# Antibody Fv variants against an EthD domain-containing protein

The target was an EthD domain-containing protein from Botryosphaeriaceae: MAITSTILYPNTPGKKFDLEYYLNTHMSLTEKVWGPLGLTSWRVVEFKAGADGGPPPYRLKTETVWESREKLDAAVANEQTSTIFGDVANFTDEAWIGMLGEEVGRSQKS

The starting Fv, with its heavy chain (HC) and light chain (LC) each numbered sequentially, was: VH: EVQLVQSGAEVKKPGSSVKVSCKASGGNFNVVFISWVRQAPGQGLEWMGAIAAFLGKINYAQKFQGRVTITADESTSTAYMELSSLRSEDTAVYYCARAYGLYAPMDYWGQGTLVTVSS VL: NFMLTQPHSVSESPGKTVTISCTRSSGSIDSNHVQWYQQRPGSAPTTVIYENDKRASGVPDRFSGSIDSSSNSASLTISGLKTEDEADYYCQSGDDEEPVVIFGGGTKLTVL

This is the structural model for those sequences.
Amino acid sequence: MAITSTILYPNTPGKKFDLEYYLNTHMSLTEKVWGPLGLTSWRVVEFKAGADGGPPPYRLKTETVWESREKLDAAVANEQTSTIFGDVANFTDEAWIGMLGEEVGRSQKS
Amino acid sequence: EVQLVQSGAEVKKPGSSVKVSCKASGGNFNVVFISWVRQAPGQGLEWMGAIAAFLGKINYAQKFQGRVTITADESTSTAYMELSSLRSEDTAVYYCARAYGLYAPMDYWGQGTLVTVSS
Amino acid sequence: NFMLTQPHSVSESPGKTVTISCTRSSGSIDSNHVQWYQQRPGSAPTTVIYENDKRASGVPDRFSGSIDSSSNSASLTISGLKTEDEADYYCQSGDDEEPVVIFGGGTKLTVL
Repeated sequence: MAITSTILYPNTPGKKFDLEYYLNTHMSLTEKVWGPLGLTSWRVVEFKAGADGGPPPYRLKTETVWESREKLDAAVANEQTSTIFGDVANFTDEAWIGMLGEEVGRSQKS
Repeated sequence: EVQLVQSGAEVKKPGSSVKVSCKASGGNFNVVFISWVRQAPGQGLEWMGAIAAFLGKINYAQKFQGRVTITADESTSTAYMELSSLRSEDTAVYYCARAYGLYAPMDYWGQGTLVTVSS
Repeated sequence: NFMLTQPHSVSESPGKTVTISCTRSSGSIDSNHVQWYQQRPGSAPTTVIYENDKRASGVPDRFSGSIDSSSNSASLTISGLKTEDEADYYCQSGDDEEPVVIFGGGTKLTVL
């Protein structure tokens, strides 16, 4: 059963997030390390506005899709994963919020 | 700066339980494993288990399976280790330590919590 | 799970070189990285070597780590021994087959 992980990065006033580093360095590192370990796809969405038209409460989400929960758990425990987690300080000093889920529907449009 | 601060020393009777806390500050609790390692007087380091709170994933050493419960509270960046059915052999200093992966180096350690089990 | 066996104690004079071994009982030493920790009396351990041969920040160049696949072992080598190196040393590795962390039994280093 495929597993989706969602990471939300806060949009705290005055705090910095290095988006260019994240996309060009951190996600490249993530693909290199986790790609062989069961990561099947990822996407990053930058939030531009909250539903009320004001600043969004989160600046960014990253979704990763995994072959299975077992693959995800093994990948997180893998020795090379420490390079991914250790890299977080290079783009943010804030804690993210993470969730795991299973896809329960999608559009079949082309 | 990363710090791990543990709860204070405890004296316990055989058959009781102890719960030790480990509060992390100055880092990102969501990207680390918190391990629990104990050391009996004059003895070596013994790994008890670890938690990755962001996954809800817990690993226990088989020796402690059934007696140890490791939990975490993300909102306070605090990990807990509870050891039940205490025996005199459980007298030890209990450390928490963090790592960026289960097998990664434990780069920060708490100060240790002495648990003494005596009748 | 496997065991990591270290000598119980080693001693050597200041200025000399000591090597502390860490032998894996089953499976390959190459299957997971080996870390080395230093522990002084009354203190928590600190990392000195990680990923087999990399020095932790602030650790002097006289500390080095290595792997010998033929003897299924890791080694911590300390050259130019100083009295401040007197401590207990632990190796550590992991077991992917049963996801747990394994410590060696520890070695007391005495600098005479």

All structures and binding effects described here were computed, and none was measured.

## HC CDR3

The first step made the swap HC Y103T. The starting Fv could not be placed reliably on the target, so the partners of HC Tyr103 were unknown. Predicted binding was essentially unchanged, and the start remained the parent, the best design so far. The threonine variant was no easier to place.

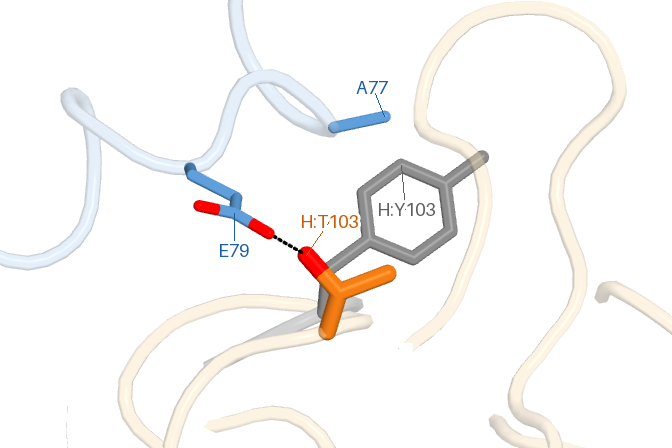
HC Y103T near target Ala77 and Glu79, with the old side chain gray, the new one orange and target residues blue. The close-ups each come from a single predicted structure, whose polar contacts are dashed; some don't hold up in repeat predictions, and the text doesn't count them.

HC Y100W enlarged the aromatic side chain of HC Tyr100, whose contacts were likewise undefined. The swap was predicted to diminish binding and was dropped. The binding mode stayed uncertain, leaving no contacts to explain the loss.

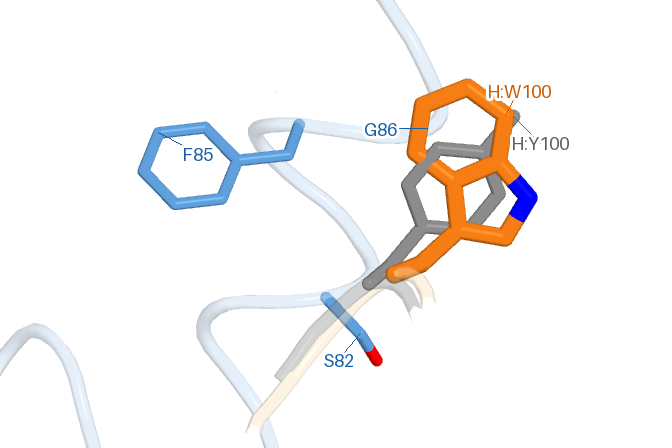
HC Y100W with target Ser82, Phe85 and Gly86.

HC Y100M replaced the same tyrosine with a flexible, nonaromatic side chain. The modelled interface held about level, and the parent was retained. Methionine appeared to be tolerated, although in a complex whose geometry was still unresolved.

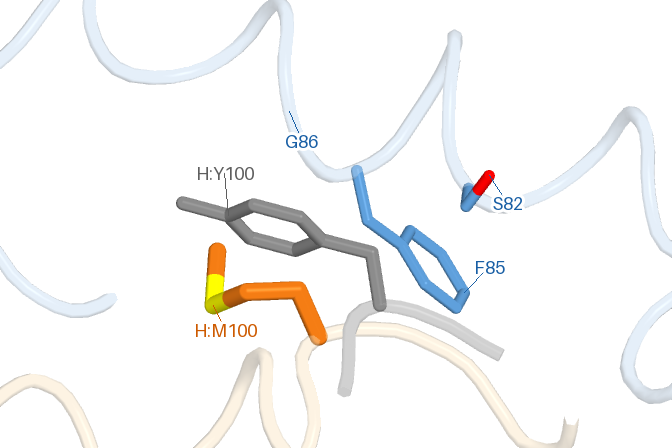
HC Y100M beside target Ser82, Phe85 and Gly86.

Next, HC Y100T put a short, branched, polar residue at that position. The modelled interface deteriorated, so tyrosine stayed. Threonine has much less reach than tyrosine or methionine, but without a dependable pose that explanation was only a guess.

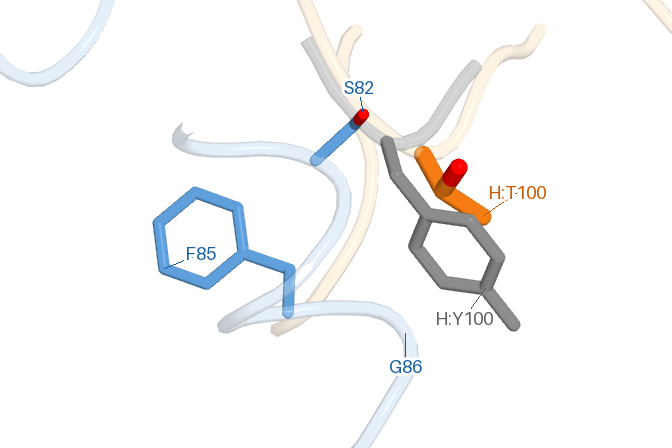
HC Y100T near target Ser82, Phe85 and Gly86.

HC G101L added a hydrophobic side chain at HC Gly101, which also had no assignable partners. This step was predicted to diminish binding and was not kept. Placement remained doubtful; leucine may have crowded the loop or restricted a backbone shape that glycine allowed.

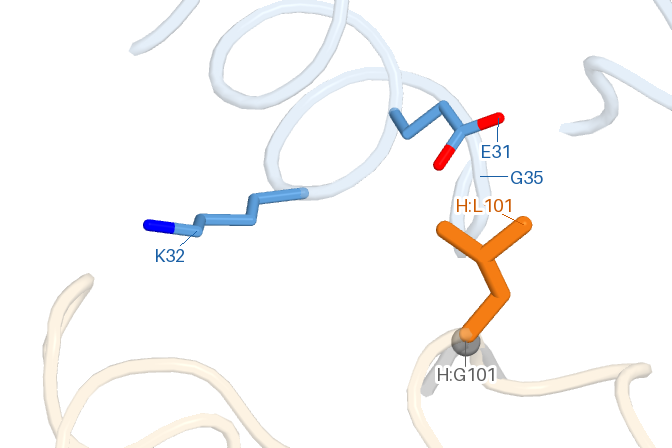
HC G101L, with the old binder laid onto the new pose, near target Glu31, Lys32 and Gly35.

## HC CDR2

HC K57S exchanged a long, positively charged side chain, whose contacts were unknown, for a small hydroxyl-bearing one. The modelled interface improved greatly, and this variant became the parent. The Fv now adopted a well-defined pose in which HC Ser57 formed a hydrogen bond with Asp73 on a target helix. Although lysine could in principle pair with an aspartate, the result suggested that this site had room for a short polar group and accommodated a long one poorly.

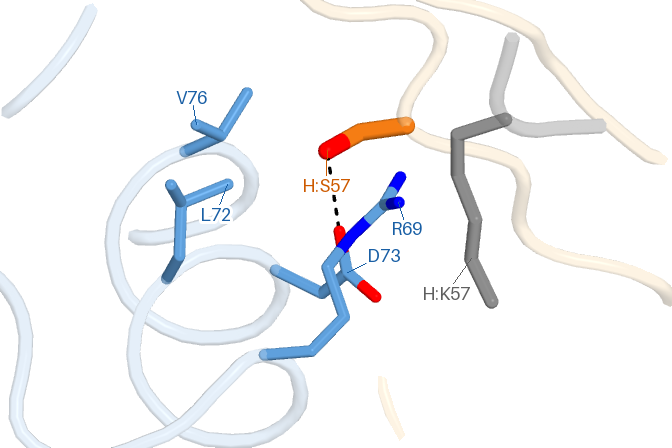
HC K57S with target Arg69, Leu72, Asp73 and Val76.

In the new parent, HC Phe54 lay against target Ile7, Phe85 and Trp96, and HC F54R replaced its ring with a charged side chain. The swap was predicted to diminish binding sharply and was discarded. The complex lost its defined pose, probably because this hydrophobic patch offered nothing to offset the cost of burying a charge.

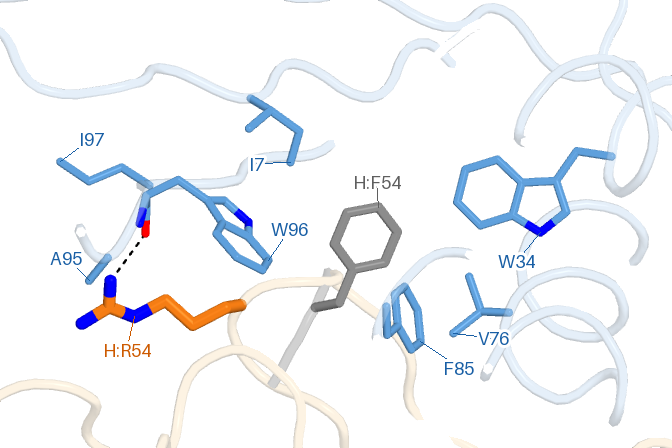
HC F54R among target residues including Ile7, Phe85 and Trp96.

HC F54W presented a larger ring system to the same patch. Here the modelled interface deteriorated, and phenylalanine was retained. HC Trp54 still met target Ile7 and Trp96 and reached Gly98, but it no longer touched Phe85. Aromatic character alone seemed insufficient, with the indole fitting less well than the smaller ring.

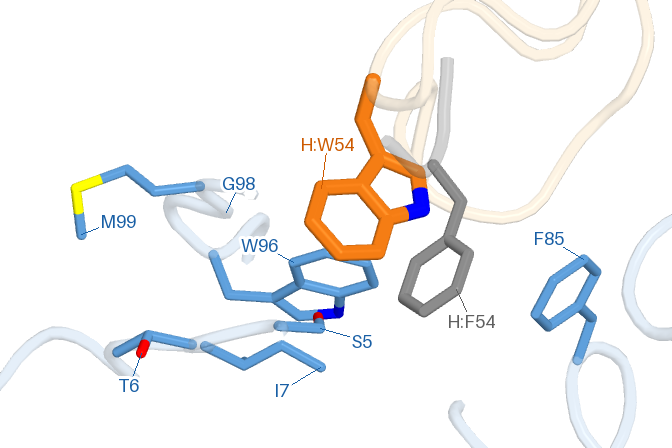
HC F54W with target residues including Ile7, Phe85, Trp96 and Gly98.

## Around target Glu79 and Val76

HC Y103T was then made in the parent carrying HC Ser57, where HC Tyr103 rested against target Glu79. It was predicted to boost binding and was carried forward. HC Thr103 only grazed the glutamate, while LC Asn32 gained contact with it and LC His33 lost a hydrogen bond to it. Removing the bulky ring may have let the LC settle differently against the target. The same swap had been neutral in the starting Fv, suggesting that its benefit depended on an established pose.

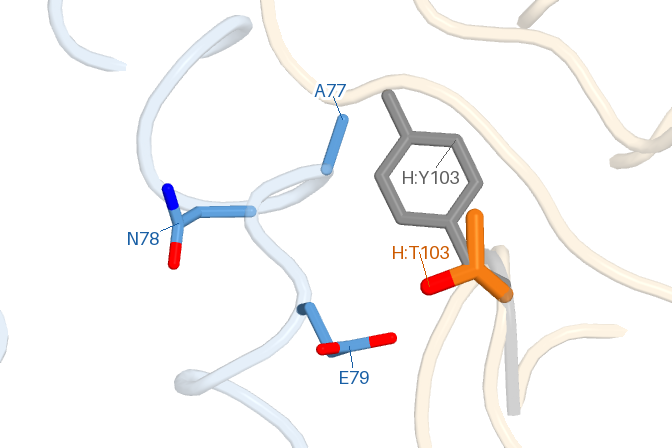
HC Y103T with target Ala77, Asn78 and Glu79.

HC A52L lengthened HC Ala52, which made only marginal contact with target Val76. A large improvement in the modelled interface followed, making this variant the parent. HC Leu52 packed against both Val76 and Phe85 of the target. Elsewhere, HC Asn28 met target Ala95, the HC Gly56 backbone formed a hydrogen bond with target Arg69, and LC Asp96 came against target Glu79. Leucine probably filled a hydrophobic gap and helped seat the surrounding loops.

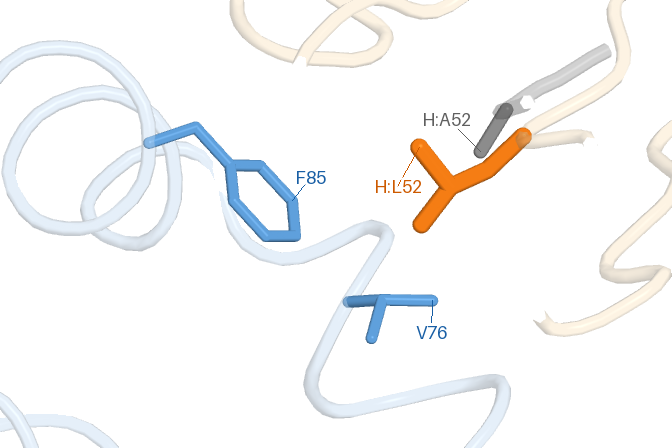
HC A52L with target Val76 and Phe85.

## The surface around target Phe85

HC Y100L substituted an aliphatic side chain for HC Tyr100, which in this parent covered target Ser82, Phe85 and Gly86. The swap was predicted to diminish binding and was set aside. Leucine made only glancing contact with those residues. Tyrosine's length and flat shape likely suited the helix surface left open by the glycine, although the earlier neutral result with methionine cautioned against treating a ring as essential.

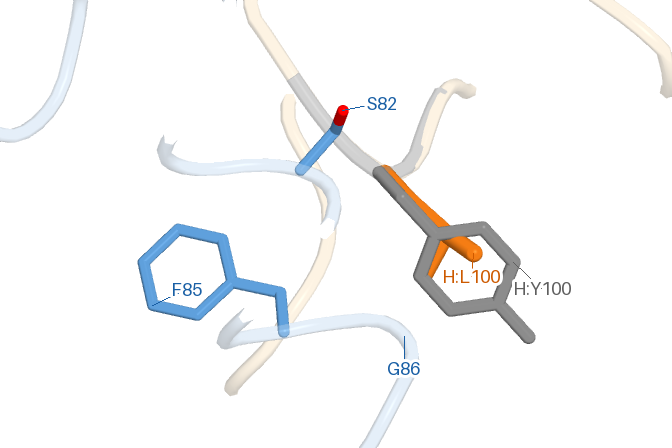
HC Y100L against target Ser82, Phe85 and Gly86.

HC V31F enlarged HC Val31, a CDR1 residue nestled against target Phe85, Val88 and Trp96. The modelled interface deteriorated severely, and valine stayed. HC Phe31 kept those partners and added target Ile7, while HC Leu55 gained target Leu72. However, HC Phe54 lost Ile7, and both HC Asn28 and HC Asn30 lost target Ala95. The added ring apparently competed for space that its neighbours already used well.

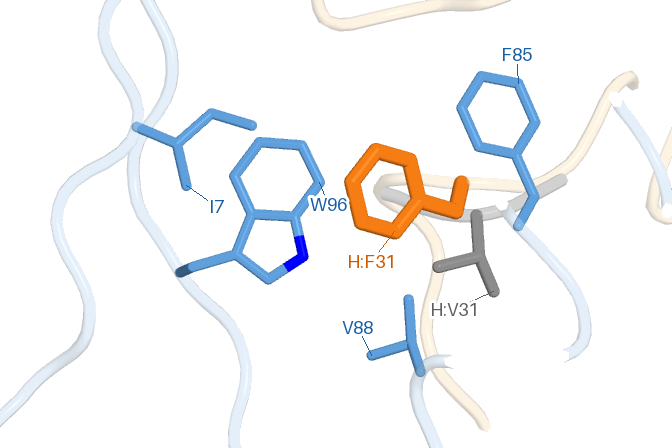
HC V31F with target Ile7, Phe85, Val88 and Trp96.

HC F54I placed a branched aliphatic residue where HC Phe54 touched target Ile7, Phe85 and Trp96. This step was predicted to diminish binding greatly and was rejected. HC Ile54 contacted target Trp96 and Gly98 but neither Ile7 nor Phe85, and HC Asn28 parted from target Ala95. Together with the arginine and tryptophan variants, this pointed to a need for phenylalanine's shape as well as its hydrophobicity.

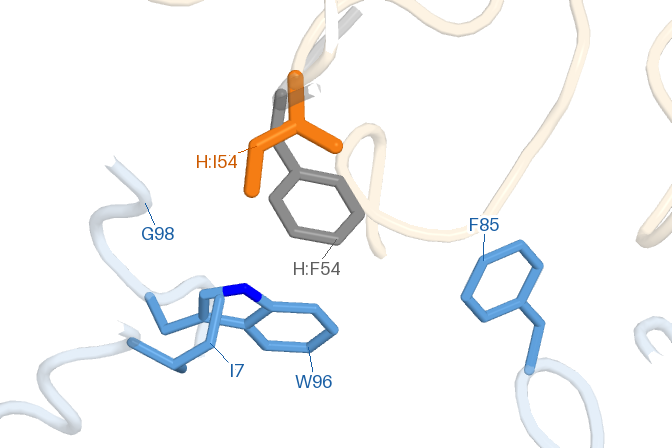
HC F54I with target Ile7, Phe85, Trp96 and Gly98.

## Polar positions in LC CDR1, HC CDR1 and HC CDR2

LC N32D converted the amide of LC Asn32, which lay against target Glu79, into a carboxylate of similar size. The modelled interface deteriorated, leaving the parent in place. LC Asp32 still touched the glutamate, bringing like charges together. LC Asp96 also lost its packing with target Asn78 and Glu79 and its hydrogen bond to the Glu79 backbone. Charge repulsion was the likely cause of this local loosening.

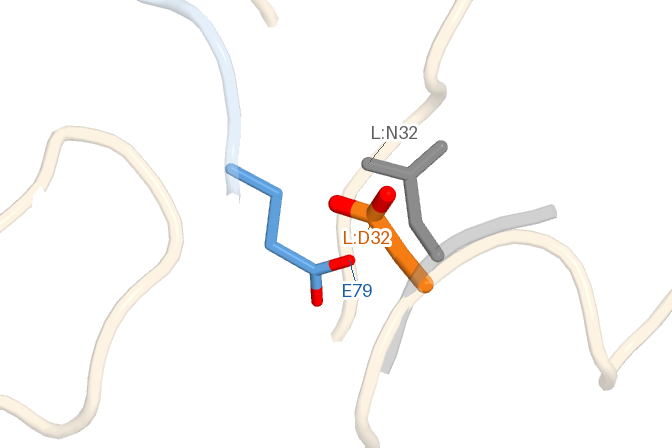
LC N32D beside target Glu79.

HC N30S shortened HC Asn30, which contacted target Ala95 and Trp96 and formed a hydrogen bond with the Trp96 backbone. It was predicted to diminish binding markedly and was not adopted. HC Ser30 still touched Trp96 but lost both Ala95 and the hydrogen bond. Serine was probably too short to reach the backbone, and a new bond from HC Asn28 to the backbone of target Glu94 did not compensate.

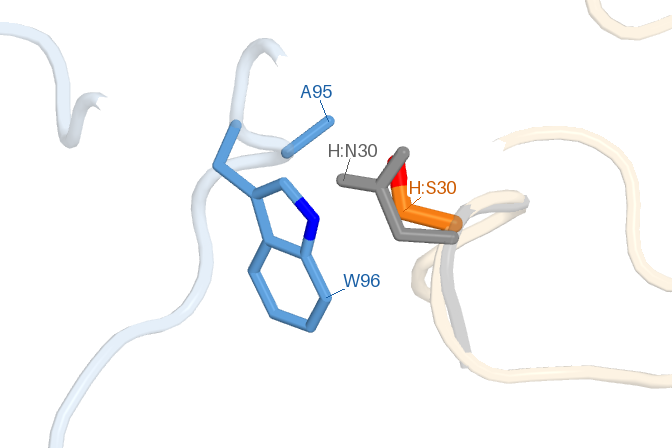
HC N30S with target Ala95 and Trp96.

HC N28L put a hydrophobic residue in place of HC Asn28, which touched target Ala95. The modelled interface deteriorated steeply, so asparagine was kept. HC Leu28 instead met target Val88, Asp93 and Glu94. Meanwhile, HC Asn30 lost target Ala95, HC Leu52 lost target Val76, and HC Phe54 traded target Phe85 for Gly98. Leucine's new position, on a partly acidic surface, may have shifted the Fv away from its better hydrophobic contacts.

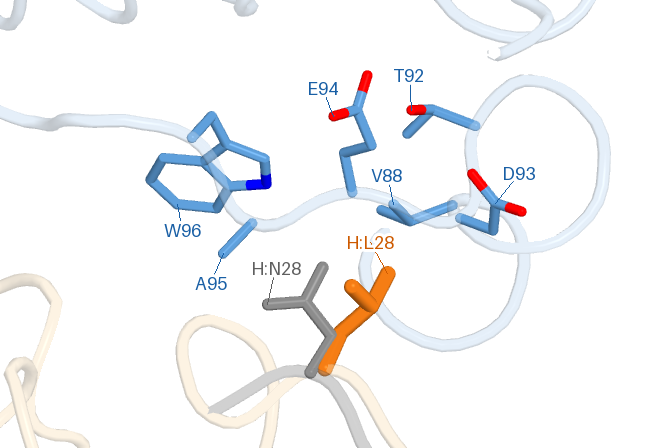
HC N28L with target residues including Val88, Asp93, Glu94 and Ala95.

HC S57I replaced HC Ser57, the hydrogen-bond partner of target Asp73, with a bulkier nonpolar residue. The swap was predicted to diminish binding and was dropped. HC Ile57 leaned on target Asp73 and Val76 without that bond. HC Leu55 gained Val76 as HC Leu52 lost it, HC Phe54 moved from target Phe85 to Gly98, and HC Asn28 exchanged its contact with target Ala95 for a hydrogen bond to the Glu94 backbone. As with lysine, a larger side chain seemed a poorer fit here than serine.

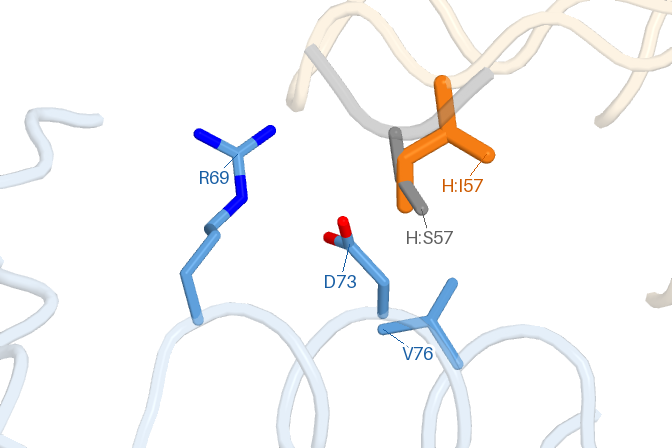
HC S57I with target Arg69, Asp73 and Val76.

## The whole interface

The best design overall carried HC K57S, Y103T and A52L, and its modelled interface was well defined and greatly improved over the start: VH: EVQLVQSGAEVKKPGSSVKVSCKASGGNFNVVFISWVRQAPGQGLEWMGAILAFLGSINYAQKFQGRVTITADESTSTAYMELSSLRSEDTAVYYCARAYGLTAPMDYWGQGTLVTVSS VL: NFMLTQPHSVSESPGKTVTISCTRSSGSIDSNHVQWYQQRPGSAPTTVIYENDKRASGVPDRFSGSIDSSSNSASLTISGLKTEDEADYYCQSGDDEEPVVIFGGGTKLTVL

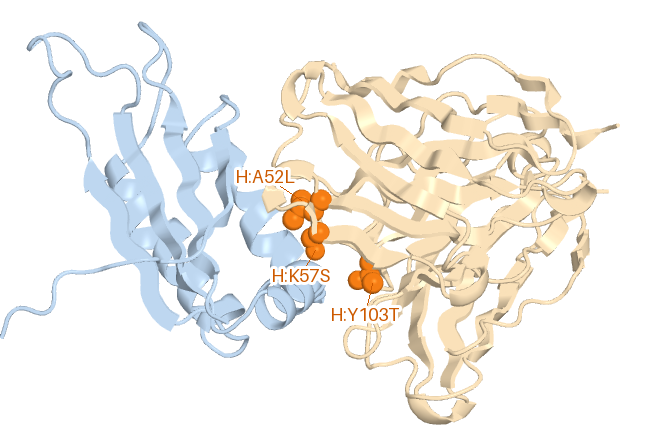
The final complex, with the target pale blue, the binder pale orange and side chains that differ from the start as orange spheres.

The predictions favored a closely fitted hydrophobic centre around target Phe85. HC Phe54 spanned target Ile7, Phe85 and Trp96, HC Leu52 bridged target Val76 and Phe85, and the compact HC Val31 met target Phe85, Val88 and Trp96. None of the alternatives bettered HC Tyr100 along the adjacent helix surface.

Around that centre, they favored neutral polar residues of suitable length: a small hydrogen-bonding residue at HC 57 for target Asp73, and asparagines at HC 28 and 30 for the target loop at Ala95 and Trp96. Near target Glu79, they preferred threonine to tyrosine at HC 103 and an uncharged amide at LC 32. Further modelled contacts came from positions that were never varied, including backbone hydrogen bonds from HC Leu55 and Gly56 to target Arg69, and those of LC His33 and Asp96 with target Glu79.

The changes to avoid, according to these predictions, were a charge in the hydrophobic patch, an acid at LC 32 beside target Glu79, extra bulk at HC 31, 54 or 57, and loss of the hydrogen bond to the target Trp96 backbone. New contacts made by one side chain were a poor trade when its neighbours lost their hold on the hydrophobic centre.